# Substitutions in a minibinder against a glutaredoxin domain-containing protein

The starting design is a helical minibinder of 86 residues that rests its first and third helices against the target, a glutaredoxin domain-containing protein from Coprobacillaceae. All structures and binding effects described here are computed, and none is measured.

Target sequence, possibly one domain of the protein: MKKWIVCLLSLLLITGCTQKKVALPKPVTIEFYSVKTCSECIAFKKNAIPYLKKRYKDITIKMYDMDDTKTTDHYNQAINSLKDFDDEYYGLGPFIYVKGYFALLGYETDDEEILAKDIERVTNGKKPTQDFNNRRFTVK

Starting binder sequence: DRYFRIALMKLLSKYDKEIREGADEGSPEFQELVEAIIRLLRFMAEREILSTEDIRYFAESYRGTPIGEALEEILRERERREAAAA

Structure prediction before any mutation:
């Protein structure tokens, strides 16, 4: 009975831990810059945003429309904080800025899993993975 | 028109970066940038690509600069035209 109860409690603890949201070391803000009639922007909203919100307790997602004049200052501050952001990419969407860490240009199916991995890495003081290659731009 | 709006945002990004990095505001290169921004703003205002609200937003954002002064002038001209049409 005692051994049997210990096994059940351990199983419940493991199950409970795997069902809870991941706590990030620091609160993270993602600034999502969208363009009208952008299929990748729609896909990010549909797939990536729910995935990230379900997974993390301490994540805030701010949505900006590139056609809104008030987006100008936020967008320009974001791109001016990045290393090696090529001028030819200016204004392209979706632009996904993990504030203070890196930005991702474009969204493809399953990118949200790689994005989650990189968020966890950078908030723990590690470099992001190489999986995004030429689509990721780090903060200076 | 979206491509003019993007062009304006890009020029303003360059201006903001140069000011932050301590640009020589008397240099020909910087003055050419400021003039290009002002010409684009006047074109966009004349073509009504910028609303009165847009002009006010940028005028406040660039207050105290030659860009902001040009925007305030554009705003006064727009308001006079609107008053004359009322």
């Amino acid at each position: 009975m005692k051994k049997w109860i210990v096994c059940l409690l351990s199983l419940l603890l493991i199950t409970g831990c795997t069902q809870k949201k991941v706590a990030l070391p620091k609160p993270v803000t993602i600034e999502f810059y969208s363009v009208k009639t952008c299929s990748e922007c729609i896909a990010f909203k549909k797939n990536a945003i729910p995935y990230l919100k379900k997974r993390y307790k301490d994540i805030t997602i701010k949505m900006y429309d590139m056609d809104d004049t008030k987006t100008t200052d936020h967008y320009n501050q974001a791109i001016n904080s990045l290393k090696d952001f090529d001028d030819e990419y200016y204004g392209l969407g979706p632009f996904i800025y993990v504030k203070g860490y890196f930005a991702l240009l474009g969204y493809e199916t399953d990118d949200e899993e790689i994005l989650a991995k990189d968020i966890e890495r950078v908030t723990n003081g590690k470099k992001p993975t190489q999986d995004f290659n030429n689509r990721r731009f780090t903060v200076k | 028109d979206r491509y003019f709006r993007i062009a304006l945002m890009k020029l303003l990004s360059k201006y903001d970066k140069e000011i932050r990095e301590g640009a020589d505001e008397g240099s020909p290169e910087f003055q050419e940038l400021v003039e290009a921004i002002i010409r684009l703003l006047r074109f966009m205002a004349e073509r009504e690509i910028l609303s009165t609200e847009d002009i006010r937003y940028f005028a406040e954002s660039y207050r105290g600069t030659p860009i902001g002064e040009a925007l305030e002038e554009i705003l006064r001209e727009r308001e006079r035209r609107e008053a004359a049409a009322a």

On binder helix 1, I6, M9, K10 and S13 gather around target Y90, with M9 also reaching target T72 and N76, and S13 reaching target N76 and N80. Salt bridges join binder R2 to target D67 and binder K10 to target D87, while binder R5 hydrogen-bonds to target T69. On binder helix 3, D54, Y57 and F58 surround that same threonine.

Each variant is built on and compared with the working design, the best one so far. Substitutions are always in the binder, and target residues are marked as such.

## K17->R

What happens when this helix 1 lysine becomes arginine?

Prediction: The modelled interface improves. K17 holds its positive charge near target K140, whereas R17 lies against target N80 and hydrogen-bonds to it. Arginine's broad, donor-rich end probably suits that amide, and the gain comes despite the loss of the salt bridge from binder K10 to target D87. R17 joins the working design.

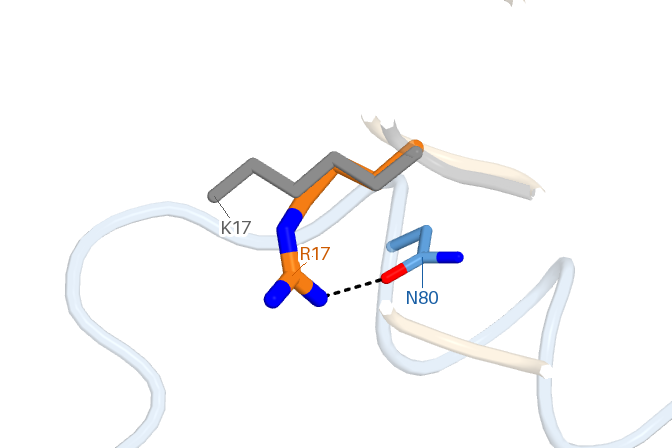
K17->R beside target N80, with the old side chain in gray, the new one in orange and the target in blue. In every panel, a dashed line is a polar contact in that particular model; the text goes by what most predictions agree on, which may be fewer bonds.

## R20->D

What does reversing the charge at position 20 do?

Prediction: The substitution is predicted to be neutral. R20, on helix 1, hydrogen-bonds to the backbone of target N80 but sits near the positive target K140. D20 makes no lasting contact, so the lost bond and the relieved repulsion may cancel. The working design keeps R20.

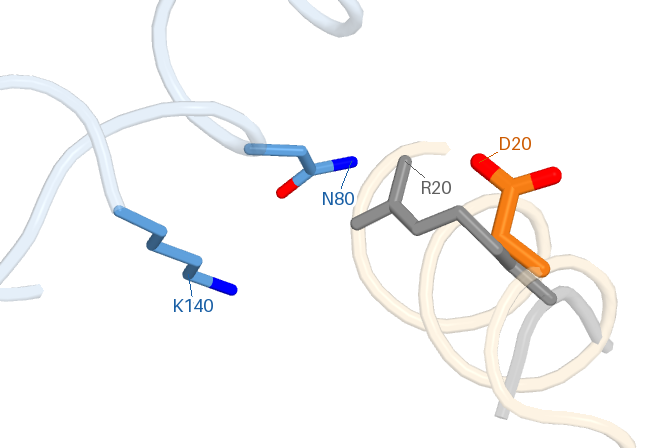
R20->D with target N80 and K140.

## R2->K + R17->Y + R20->T

How does the design fare with three helix 1 arginines replaced?

Prediction: The modelled interface deteriorates sharply, and the variant is dropped. Beforehand, R2 pairs with target D67, and R17 and R20 both hydrogen-bond to target N80. The variant cannot be placed reliably on the target, so its contacts are unknown and no single substitution can be blamed.

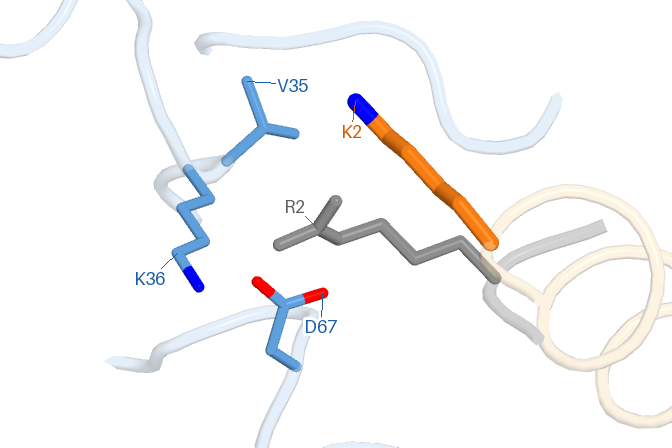
R2->K with target V35, K36 and D67.

## F58->V

What follows from exchanging this helix 3 phenylalanine for valine?

Prediction: A strongly deleterious effect is expected. The F58 ring rests on target T69 and T72, and with valine no dependable binding arrangement emerges. A short, branched side chain probably cannot span both threonines. F58 stays.

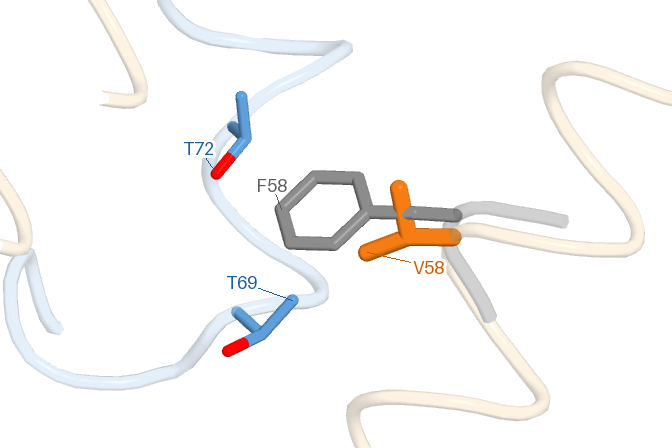
F58->V with target T69 and T72.

## D16->L

How does leucine compare with aspartate at position 16 of helix 1?

Prediction: Leucine is predicted to be highly deleterious. D16 lies near the similarly charged target D73, and L16 removes that pairing without making a stable contact. Elsewhere, binder Y57 loses its hydrogen bond to target D73, and binder K10 trades packing against target D87 for a salt bridge. These shifts may reflect a change in how the binder sits. D16 is retained.

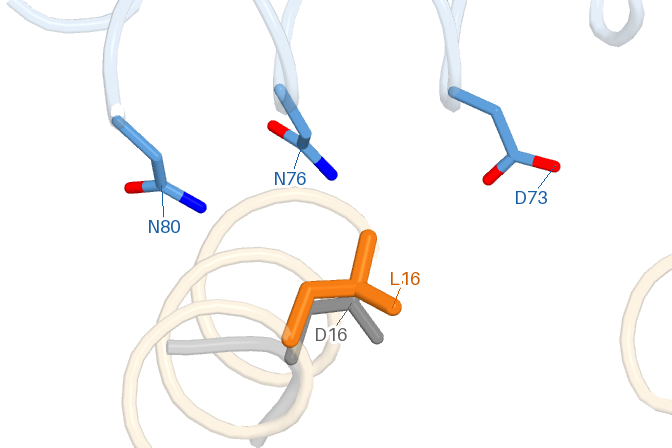
D16->L with target D73, N76 and N80.

## D16->G

What does glycine do at the same position?

Prediction: The modelled interface deteriorates greatly, so D16 remains. G16 has no persistent target partner, binder K10 stops packing against target D87, and binder S13 loses its backbone hydrogen bond to target N80 and its packing against target Y90. Glycine can loosen a helix, but helix-friendly leucine also fares badly, which suggests a role for aspartate that its contacts do not reveal.

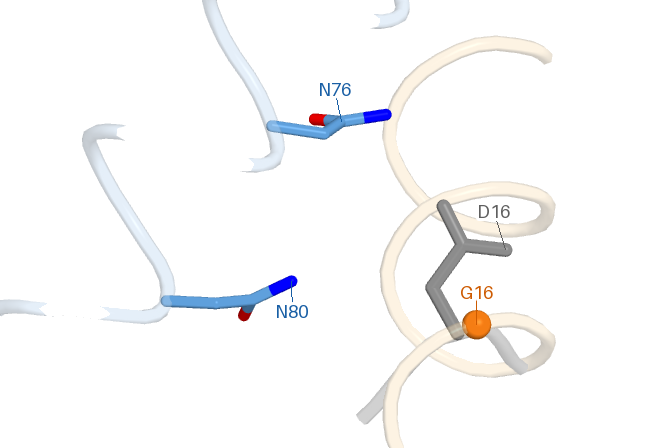
D16->G with target N76 and N80.

## S13->G

What is the effect of removing the side chain at position 13 of helix 1?

Prediction: The modelled interface improves greatly. S13 presses against target N76 and Y90 and hydrogen-bonds to target N80 through both side chain and backbone. G13 keeps only the backbone bond, while binder K10 gains a backbone hydrogen bond to target Y90. Having no side chain here plausibly lets the helix settle closer to the target. G13 is carried forward.

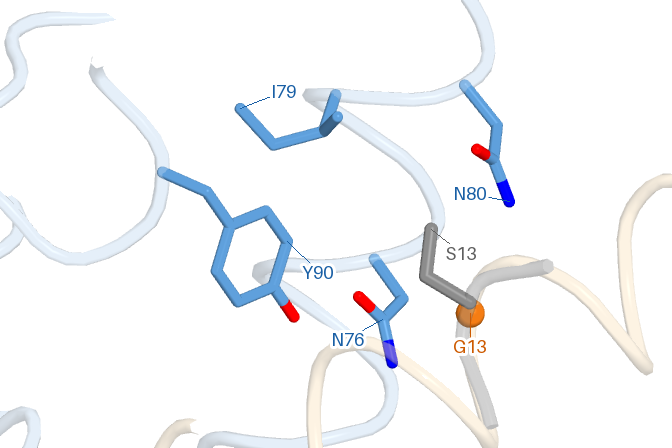
S13->G with target N76, I79, N80 and Y90.

## M9->L + G13->S + D54->H

What if serine returns alongside substitutions in both contacting helices?

Prediction: The combination is predicted to be severely deleterious and is not kept. In the working design, M9 nestles among target M66, T72, Y75 and Y90, the G13 backbone bonds to target N80, and D54 bonds to target T69. The variant's position on the target is too uncertain to give contacts. Restoring serine probably contributes, given the preceding result, but the other effects cannot be separated.

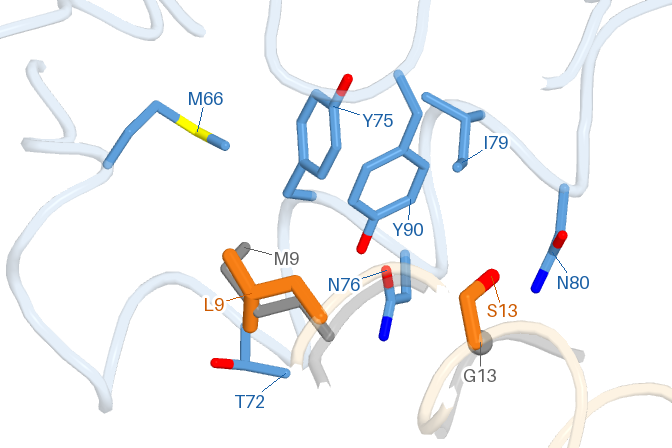
M9->L + G13->S with target M66, T72, Y75, N76, I79, N80 and Y90.

## Y3->E + R20->N + A70->V

How do two substitutions in helix 1 and one in helix 4 act together?

Prediction: They are predicted to be beneficial, and all three enter the working design. N20 gives up arginine's hydrogen bond to the target N80 backbone, along with its positive charge near target K140. Positions 3 and 70 have no consistent target contact before or after. The contacts do not explain the gain.

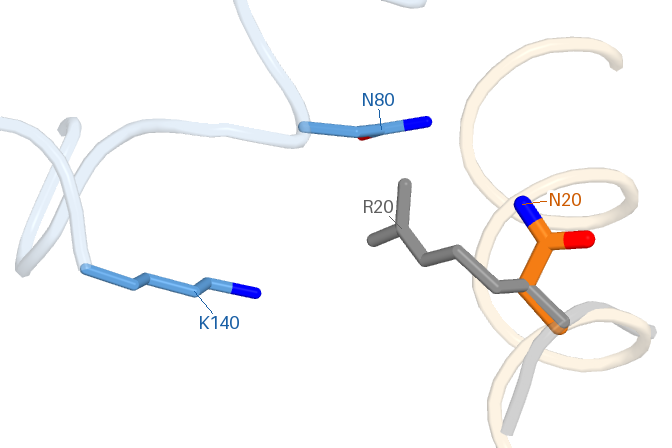
R20->N with target N80 and K140.

## I6->T

What comes of placing threonine at position 6 of helix 1?

Prediction: The modelled interface deteriorates. I6 lies against target Y90 and G91, while T6 reaches only the tyrosine. Threonine is branched like isoleucine but smaller and more polar, so it probably covers this target loop less well. I6 stays.

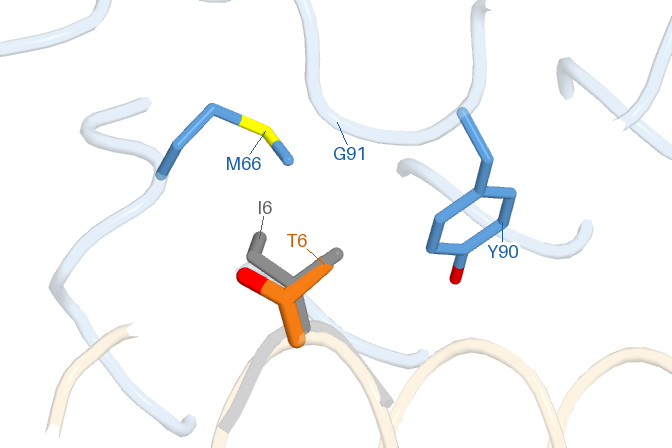
I6->T with target M66, Y90 and G91.

## K10->L + D16->S + Y57->W

What happens when helix 1 loses two charges and helix 3 takes a larger ring?

Prediction: This variant is predicted to be deleterious and is set aside. L10 packs against target D87 and Y90, exchanging lysine's hydrogen bond to the target D87 backbone for a backbone bond to target Y90. S16 only grazes target N80. W57 still rests on target T69 and K70 but lacks tyrosine's hydrogen bond to target D73. The lost side-chain bonds may outweigh a new salt bridge from binder K14 to target D87, though no substitution is isolated.

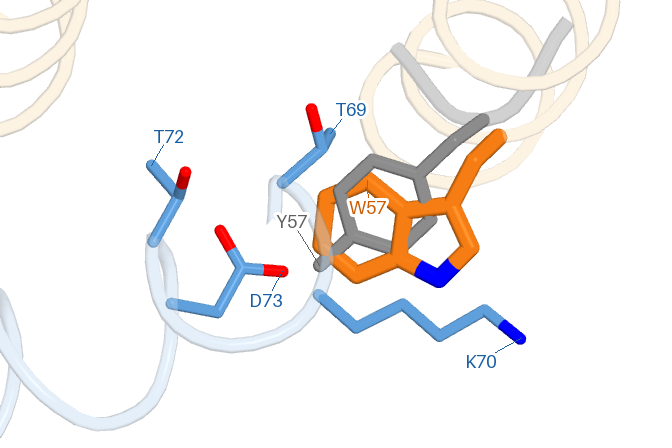
Y57->W with target T69, K70, T72 and D73.

## R17->F + E21->K

How does helix 1 respond to an aromatic ring and a charge reversal?

Prediction: There is a large deterioration in the modelled interface. F17 still touches target N80 but cannot form arginine's hydrogen bond, and K21 loses the salt bridge that E21 makes with target K140. Either loss could matter, and neither substitution is kept.

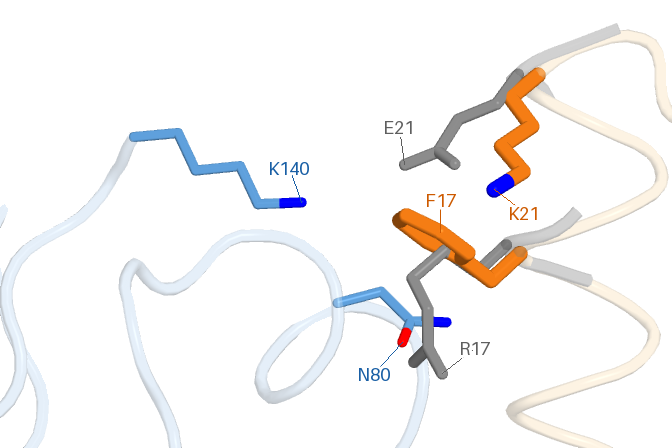
R17->F + E21->K with target N80 and K140.

## R5->H + D16->S + D54->N

What if three charged residues give way to largely uncharged polar ones?

Prediction: The set is predicted to be strongly deleterious and is discarded. On helix 1, H5 loses arginine's faint contact with target D67, and S16 brushes target N80 where aspartate sits near target D73. On helix 3, N54 keeps the hydrogen bond to target T69 but not the packing. How much each change contributes is unresolved.

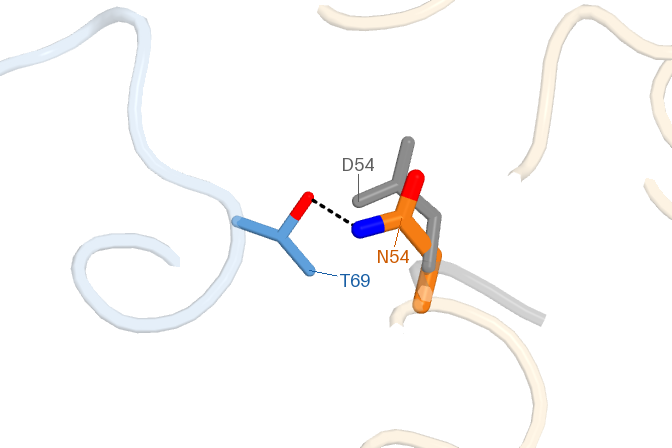
D54->N with target T69.

## D54->Q

What does glutamine at position 54 do on its own?

Prediction: The modelled interface deteriorates markedly. Like asparagine, Q54 hydrogen-bonds to target T69 without packing against it as D54 does. A hydrogen bond alone therefore seems insufficient, and aspartate's close fit, its charge or both may be needed. D54 remains.

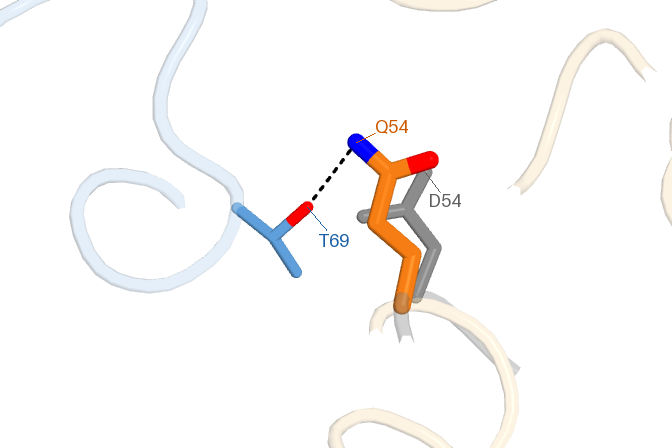
D54->Q with target T69.

## F4->L + Y62->Q

What results from replacing an aromatic residue in each of helices 1 and 3?

Prediction: The pair is predicted to be beneficial and is carried forward. Position 4 has no regular target contact in either form, and Q62 loses tyrosine's marginal contact with target D73. Binder Y57 gains packing against target T72 and a hydrogen bond to the target D73 backbone, while binder M9 loses its packing against target Y75. The benefit may be indirect, through a small shift of helix 3, and cannot be assigned to either substitution.

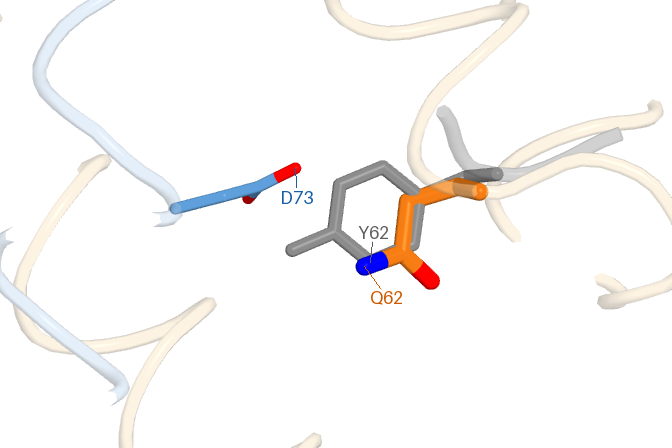
Y62->Q with target D73.

## I6->K + G13->K

How do two lysines fare on the contacting face of helix 1?

Prediction: The modelled interface deteriorates severely, and the working design stands. K6 keeps isoleucine's contact with target Y90 and adds a hydrogen bond to its backbone. K13 retains the backbone bond to target N80, adding packing against target N76, I79 and Y90 and a salt bridge to target D87. However, binder K10 and R17 lose their hydrogen bonds to target D87 and N80, respectively, and binder Y57 leaves target T72. Bulk at position 13 may push the binder out of place, although K6 could also contribute.

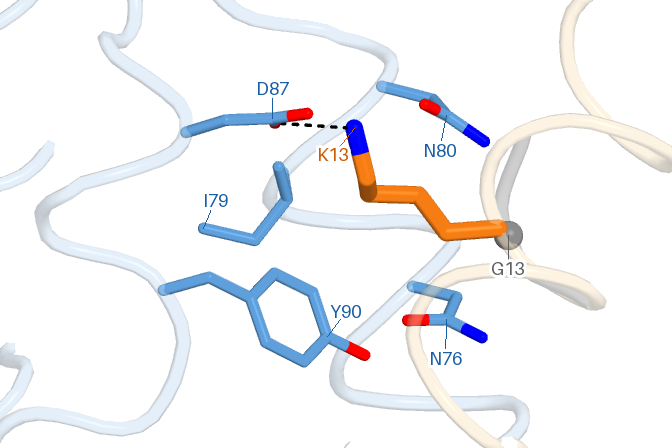
G13->K with target N76, I79, N80, D87 and Y90.

## F58->Y

What does adding a hydroxyl to the ring at position 58 change?

Prediction: The effect is predicted to be neutral, so F58 stays. Y58 preserves the packing against target T69 and T72 and adds a hydrogen bond to the latter. Taken with the valine result, this suggests that the ring is what matters. The new bond may only repay the cost of removing the hydroxyl from water.

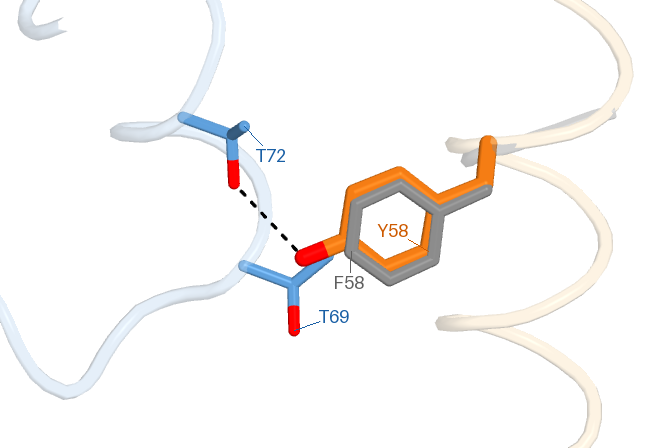
F58->Y with target T69 and T72.

## R17->E

What happens when position 17 turns negative?

Prediction: Glutamate is predicted to be deleterious. E17 still lies against target N80 and forms a salt bridge with target K140, and binder K14 gains one with target D87. Arginine's hydrogen bond to target N80 is lost, however, and may be worth more than these charge pairs. R17 is retained.

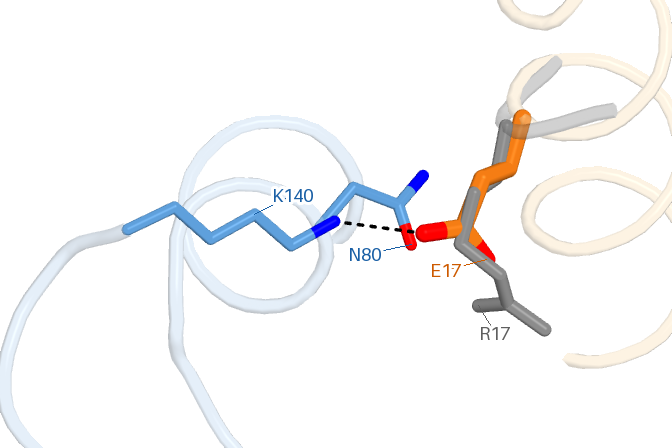
R17->E with target N80 and K140.

## The resulting design

The best design overall carries Y3->E + F4->L + S13->G + K17->R + R20->N + Y62->Q + A70->V. Its modelled interface is greatly improved over the start and is predicted with confidence.

Final binder sequence: DRELRIALMKLLGKYDREINEGADEGSPEFQELVEAIIRLLRFMAEREILSTEDIRYFAESQRGTPIGEVLEEILRERERREAAAA

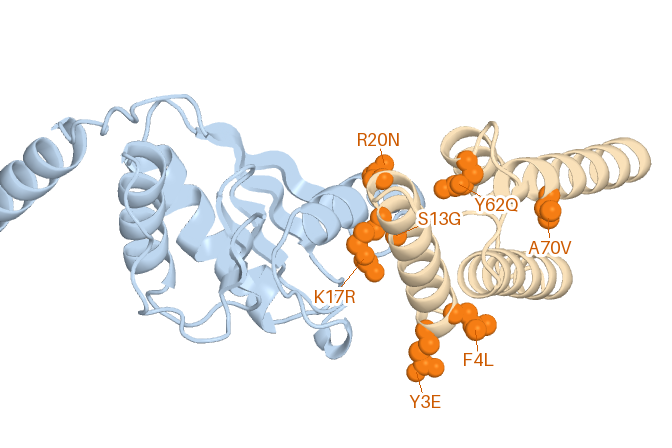
The whole final complex, with the target in pale blue, the binder in pale orange and the side chains that differ from the start as orange spheres.

## What does this target want from a binder?

On binder helix 1, the predictions favor glycine at position 13 and arginine at 17, both hydrogen-bonding to target N80, and a hydrophobic isoleucine at 6 against target Y90. Binder M9 and K10 also flank that tyrosine, while binder R2 and E21 form salt bridges with target D67 and K140. These four are changed only in combinations, so their individual importance is less certain.

On binder helix 3, the predictions favor aspartate at 54 against target T69 and an aromatic ring, phenylalanine or tyrosine, at 58 across target T69 and T72. Tyrosine at 57 supplies packing and hydrogen bonds to target D73, though it too is never varied alone.

The predictions argue against shrinking positions 6 or 58, replacing binder D16 despite its closeness to target D73, and probably against adding bulk at 13. Extra salt bridges do not ensure a better modelled interface, especially when existing packing or hydrogen bonds are lost along the way.